A helical minibinder against a DNA polymerase III subunit epsilon-like protein

The target was a DNA polymerase III subunit epsilon-like protein from Hippocampus, possibly a single domain of it. Its site was a largely helical surface of aromatic and positively charged side chains.

Target sequence: MHDFAMVFFDLETTGLDTRGCHIIQLGAVCGNQTFNAYIVPQRPITQRAYEVNGFYVADDILYRRKKAKPTVTINRALTNFFRFLRSLERPVCLAAHNANSFHVRILTRLLWRFHYFWKFRRVVHFYLDTLQVSRKINPGGSHKLKDLVGKDYDAHNGLEDAKVLQGLWKRWALNDRDVQNFLFEW

Starting binder, 68 residues: SEEKKEEFLKEFDEFMIVQGKAIAELISQIKELAKLGPEGKEEINNKIENIESIIQFLKELIERKEKL

Computed backbone of the complex, before any changes:
């Protein structure tokens, strides 16, 4: 039995260095409820990040694959994300593919930097890394999200990645005891 | 245990210092936002909520120390 809401999220970032990059897009989903924010880049987007996620800045406007994206500040995005999580009215587990080494590491650093950590901690009790789950339940296969999903989708779009991850999680259909074994306290 | 008690007390002092600096920074940011008048009000309220969350955590930490 789960006493928490499972919220799947994905970050698109300015670079691959988890200690120095900033968030460009935060996408999240819980059931049919979604969250999506594009965030004013706090650092230049590296060529490597652009090649992966398609984001770039021209004339102070954020684009993804030639489409302009309206942005908010990091503070507005974090406040609105907190409100989204609180609106679920249950303790939250944040789940991401590669949460331990990437997504949660980056999110946690920025929550501390902008002084949101304790606000979030009152709502977010756990996190879970679906890459770790994949490696445990399918030890011989590919663990890339694209391969696990098995169909084309708009990869490296934060909201789309979160949605397909939720679908994969539902397909795995883990029982409550197995889920407990993958939770980390946040 | 004595080891965990000593480790907690060392971490307690570090947390108090770090969170005190965070509160000071939030207050400085609020003062700058106040110069904007009504346009700054929502952001000021959000930063006050962040301060309140820090203070609630510090109260809990102090209670834990008092039980040692």

The binder's first helix lay against the target's His115 and Trp118, while its second also reached the target's Arg76, Thr79, Arg83, Tyr116 and Lys119. All structures here, and all gains, losses and unchanged outcomes, were computed rather than measured.

The first step combined E25T and F57W. The binder's Glu25 had hydrogen-bonded to the target's His115, and its Phe57 had rested on the target's Trp118. On this prediction, the pair would make binding far weaker. No reliable complex emerged, so neither mutation could be singled out.

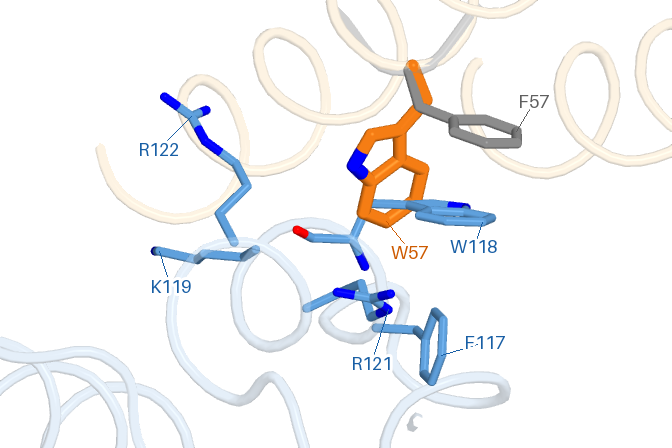
F57W, overlaid on the earlier pose near target Trp118 and Arg121, with the old side chain gray, the new one orange and target residues blue. In every panel, a dashed line is a polar contact in that particular model; the discussion ignores those that don't recur across predictions.

Next, Q19M replaced a glutamine that hydrogen-bonded to the target's Trp118. The complex was predicted to form about as readily, and the starting design remained the running best. Methionine packed against that tryptophan, as the binder's Val18 and Ala22 now did, perhaps offsetting the lost bond.

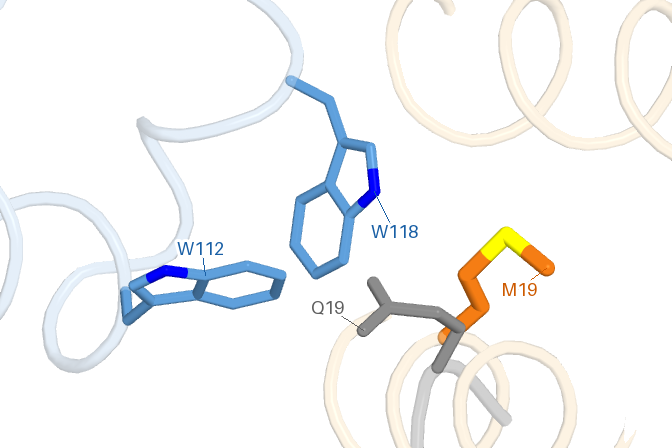
Q19M beside target Trp112 and Trp118.

Q56M altered a second-helix glutamine with no lasting target contact. The modelled grip stayed much as it was, and the mutation was not kept. Methionine reached the target's Arg122, apparently to little benefit.

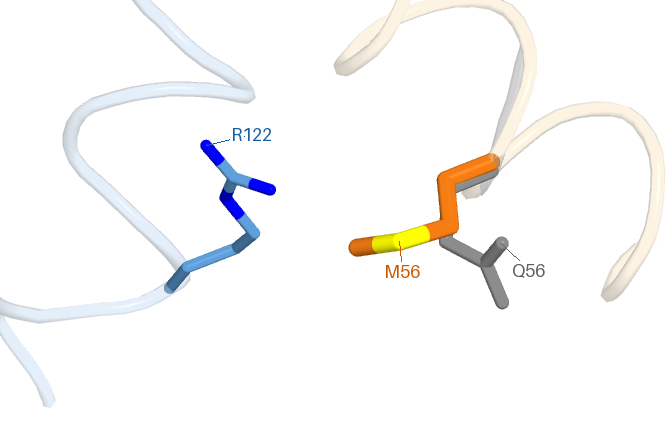
Q56M beside target Arg122.

I54V shortened an isoleucine that grazed the target's Trp118. Binding was predicted to be weaker. Valine grazed the same ring, so the contacts did not explain the loss.

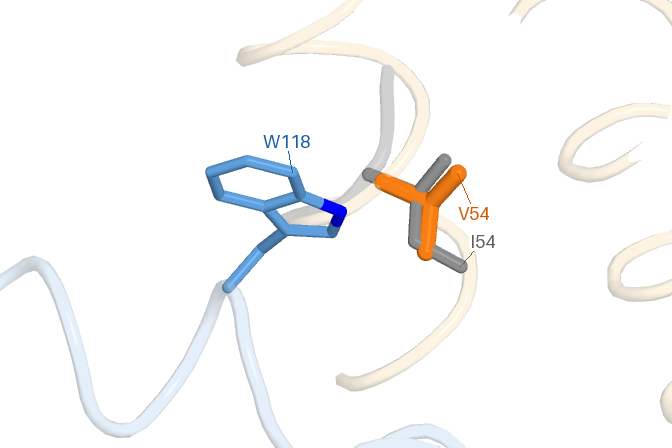
I54V beside target Trp118.

E49D and F57L changed a glutamate salt-bridged to the target's Lys119 and the phenylalanine on the target's Trp118. The complex was expected to form far less readily. The binder could not be placed with confidence; the shorter acid, the missing ring or both may have been responsible.

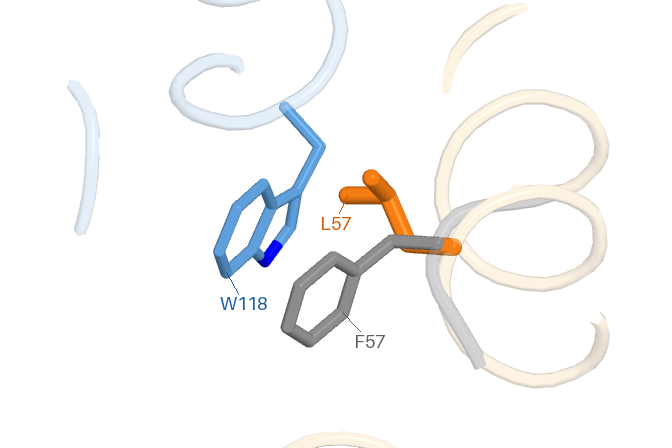
F57L, overlaid on the earlier pose beside target Trp118.

E25D shortened the acid bonded to the target's His115, while S53A removed a hydroxyl from a serine lying against the target's Trp118 and Lys119. The predicted grip tightened, and this became the running best. Both new residues retained the old contacts. Aspartate has less flexibility to lose on binding, and alanine favors helices and nonpolar neighbors, so either could have helped.

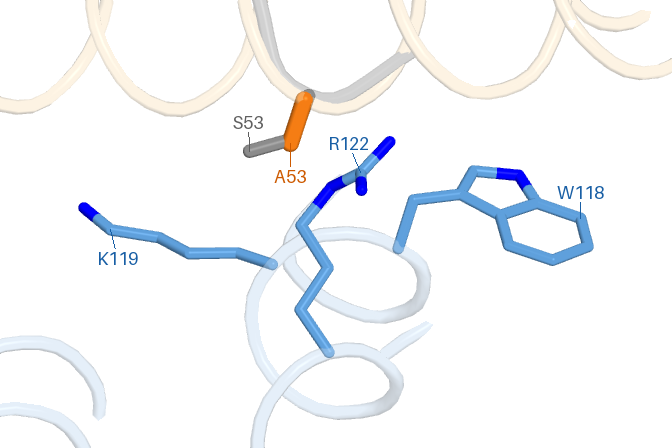
S53A among target Trp118, Lys119 and Arg122.

On that background came F15L and A53Q. The binder's Phe15 had touched the target's Trp112 and Trp118, and its Ala53 the target's Trp118 and Lys119. The pair weakened computed binding. Leucine held no steady contact, whereas glutamine kept its packing and added a hydrogen bond to the target's Arg122. Lost packing at position 15 or crowding at 53 may have outweighed that bond.

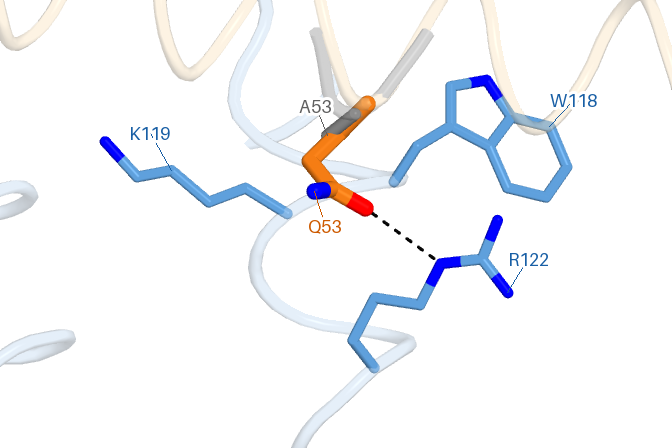
A53Q among target Trp118, Lys119 and Arg122.

A22R and F57L replaced the alanine against the target's His115 and the phenylalanine against its Trp118. The complex was predicted to form much less readily, and no dependable arrangement was found. Arginine may have been too bulky or too positive for this basic surface, although its effect was not isolated.

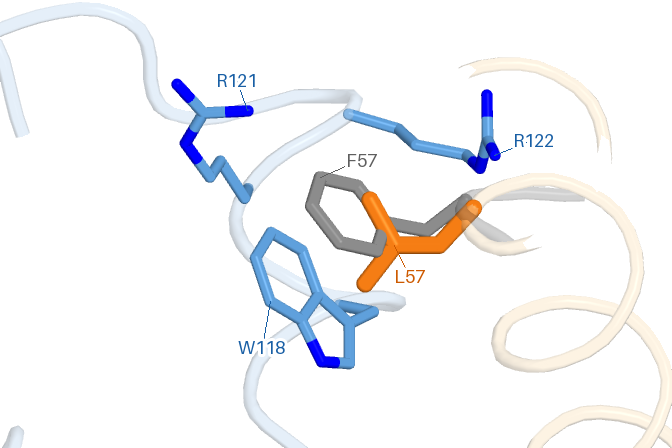
F57L, overlaid on the earlier pose near target Trp118, Arg121 and Arg122.

A22T changed the same alanine, and N46M an asparagine that touched the target's Thr79 and hydrogen-bonded to its Arg83. The modelled grip loosened greatly, leaving the binder's position uncertain. Branched threonine might have fitted poorly, and methionine's side chain was an unlikely substitute in the hydrogen bond.

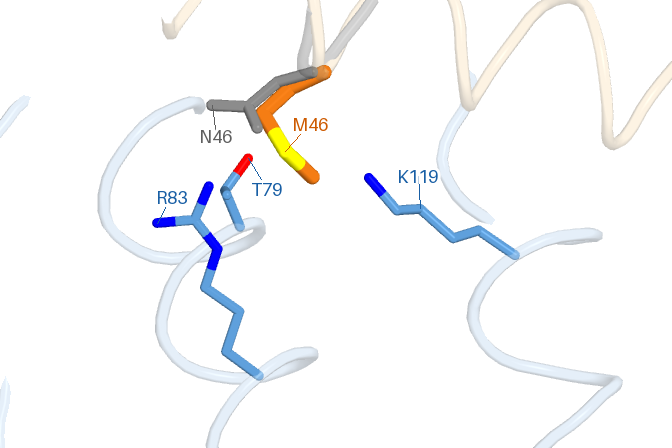
N46M, overlaid on the earlier pose near target Thr79, Arg83 and Lys119.

F15H exchanged the phenylalanine on the target's Trp112 and Trp118 for a smaller, more polar ring. On this prediction, binding would be stronger, and the mutation joined the running best. Histidine only brushed the target's Trp118, and the binder's Gln19 lost its hydrogen bond to that residue. The contacts offered no explanation for the gain.

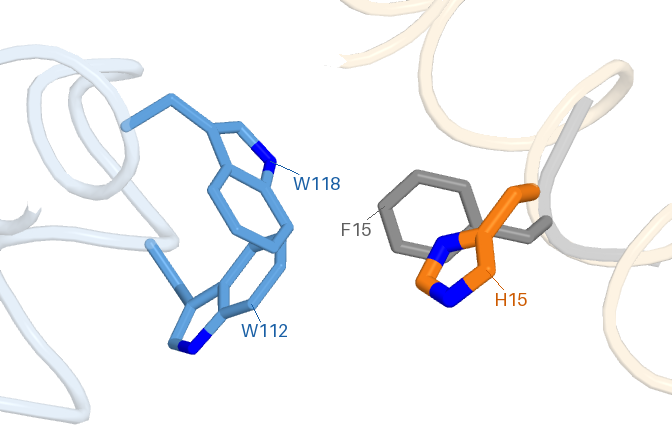
F15H beside target Trp112 and Trp118.

E49I and F57Q replaced the acid paired with the target's Lys119 and the ring on its Trp118. The complex was expected to form far less readily. No trustworthy placement resulted, plausibly because a charged partner had become nonpolar and a nonpolar partner polar.

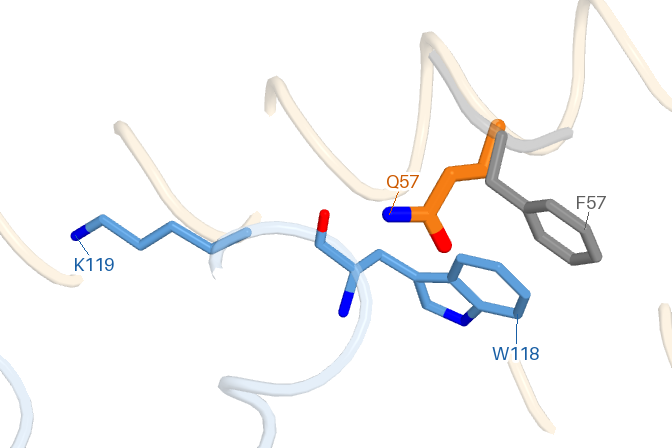
F57Q, overlaid on the earlier pose near target Trp118 and Lys119.

L26H altered a first-helix leucine resting against the target's His115. The predicted grip loosened sharply, and the binder had no well-defined seat. Since this mutation came alone, it suggested that the position needed nonpolar packing that histidine could not supply.

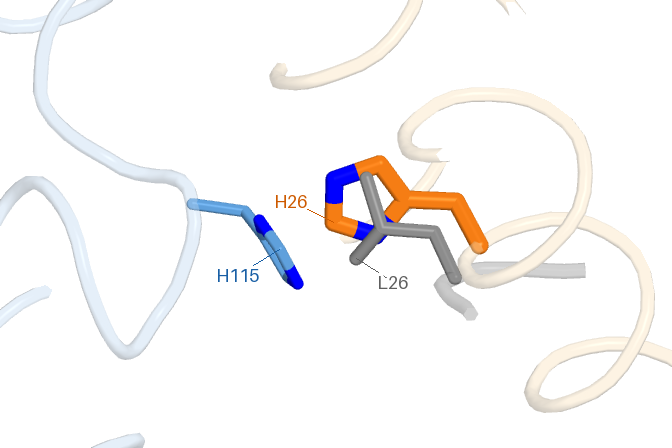
L26H beside target His115.

E49W put tryptophan in place of the glutamate bridged to the target's Lys119. Computed binding was far weaker. The binder adopted a different pose, with the tryptophan against the target's Thr18, Arg19, Arg105 and Trp186 and hydrogen-bonded to the target's Thr108 and Arg105 backbone. The acid had probably helped to anchor the original pose, and the new contacts did not compensate.

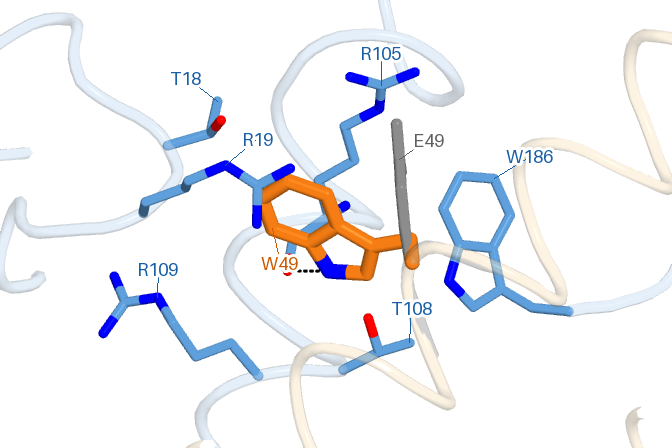
E49W near target Thr18, Arg19, Arg105 and Trp186, with the earlier binder overlaid on the variant's pose.

L26F and E60Y replaced the leucine on the target's His115 and a glutamate that by then formed a salt bridge with the target's Arg122. The complex was predicted to form much less readily, and its geometry was unresolved. Extra bulk at position 26, the lost charge at 60 or both could have been the cause.

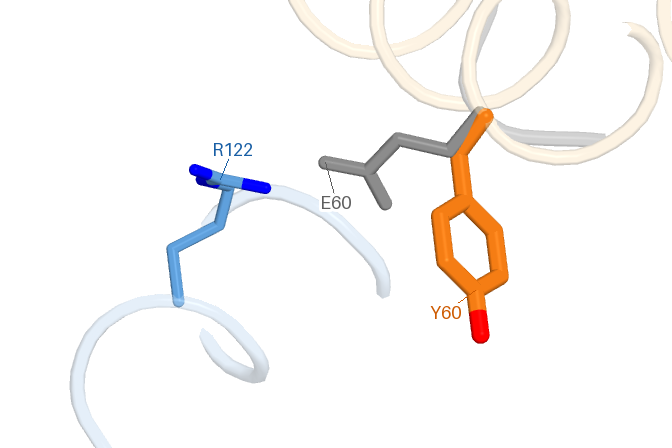
E60Y, overlaid on the earlier pose beside target Arg122.

Q19M was then paired with E43D. The binder's Gln19 now only skimmed the target's Trp112 and Trp118, and its Glu43 the target's Asn75. The modelled grip tightened, and both mutations were carried forward. Methionine packed on the target's Trp118, joined by the binder's Val18 and Ala22. Aspartate formed a salt bridge with the target's Arg76, while the binder's Glu42 lost its bridge to the target's Arg83. Q19M had been neutral in the starting design, so the gain may have come from the aspartate, the combination or the changed background.

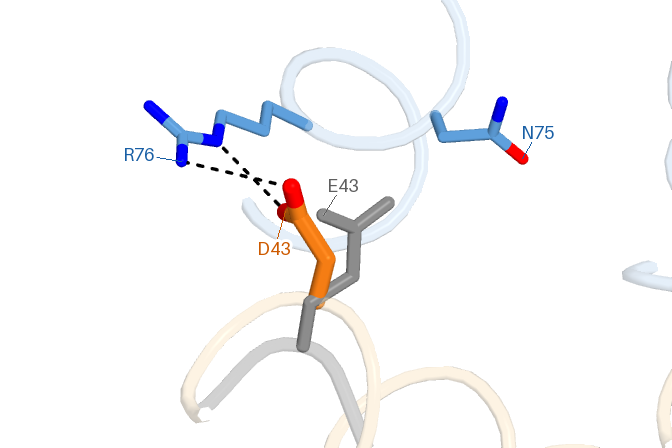
E43D beside target Asn75 and Arg76.

D43E lengthened the acid paired with the target's Arg76, and E60R reversed the charge of a glutamate now bridging the target's Arg121 and Arg122. On this prediction, binding would be far weaker. No convincing complex was obtained. Repulsion among arginines was a likely contributor, though the two mutations were not separated.

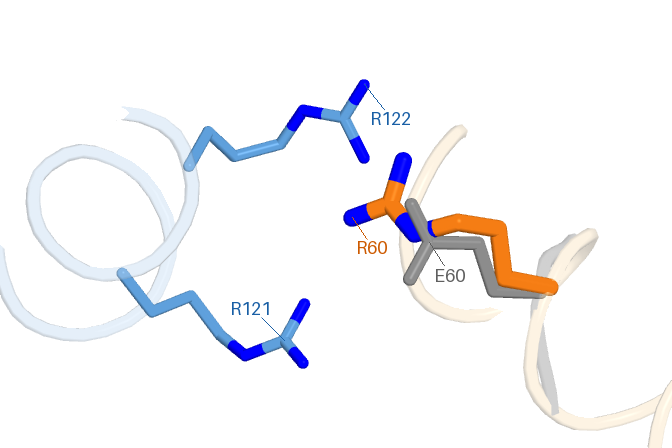
E60R, overlaid on the earlier pose near target Arg121 and Arg122.

F57L and E60Y changed the ring lying on the target's Trp118 and Arg121 and the acid bridging its Arg121 and Arg122. The complex was expected to form far less readily. Leucine still touched the tryptophan but no longer the arginine, and tyrosine found no stable partner. Reduced packing and lost salt bridges offered a plausible joint explanation.

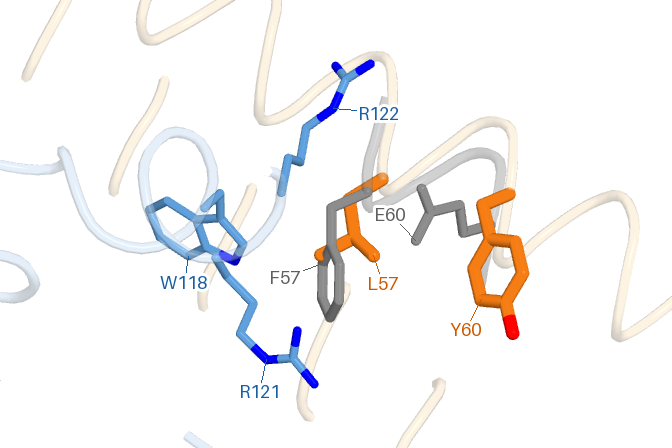
F57L and E60Y near target Trp118, Arg121 and Arg122.

The best design overall carried F15H, Q19M, E25D, E43D and S53A. It was predicted to bind far better than the starting design, with a confidently modelled interface.

Final sequence: SEEKKEEFLKEFDEHMIVMGKAIADLISQIKELAKLGPEGKEDINNKIENIEAIIQFLKELIERKEKL

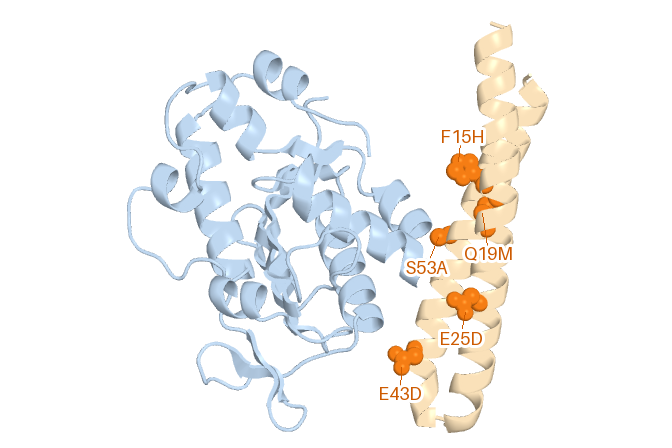
The whole final complex, with the target pale blue, the binder pale orange and side chains that differ from the start as orange spheres.

The predictions favored a nonpolar cradle for the target's Trp118, built from the binder's Val18, Met19, Ala22, Ala53, Ile54 and Phe57. Beside it, the target's His115 was met by the binder's Ala22 and Leu26, with hydrogen bonds from Asp25 and, to its backbone, from Asn50. Binder acids answered the surrounding positive charge: Asp43 faced the target's Arg76, Glu49 its Arg83 and Lys119, and Glu60 its Arg121 and Arg122. The binder's Asn46 added a hydrogen bond to the target's Arg83, and histidine was preferred to phenylalanine at binder position 15 for reasons that remained unclear.

Among single mutations, the predictions argued against histidine at binder position 26, tryptophan at 49 and, less strongly, valine at 54. They also disfavored every variant that replaced the binder's Phe57 or Glu60 or enlarged its Ala22 or Ala53, although that evidence came only from paired mutations.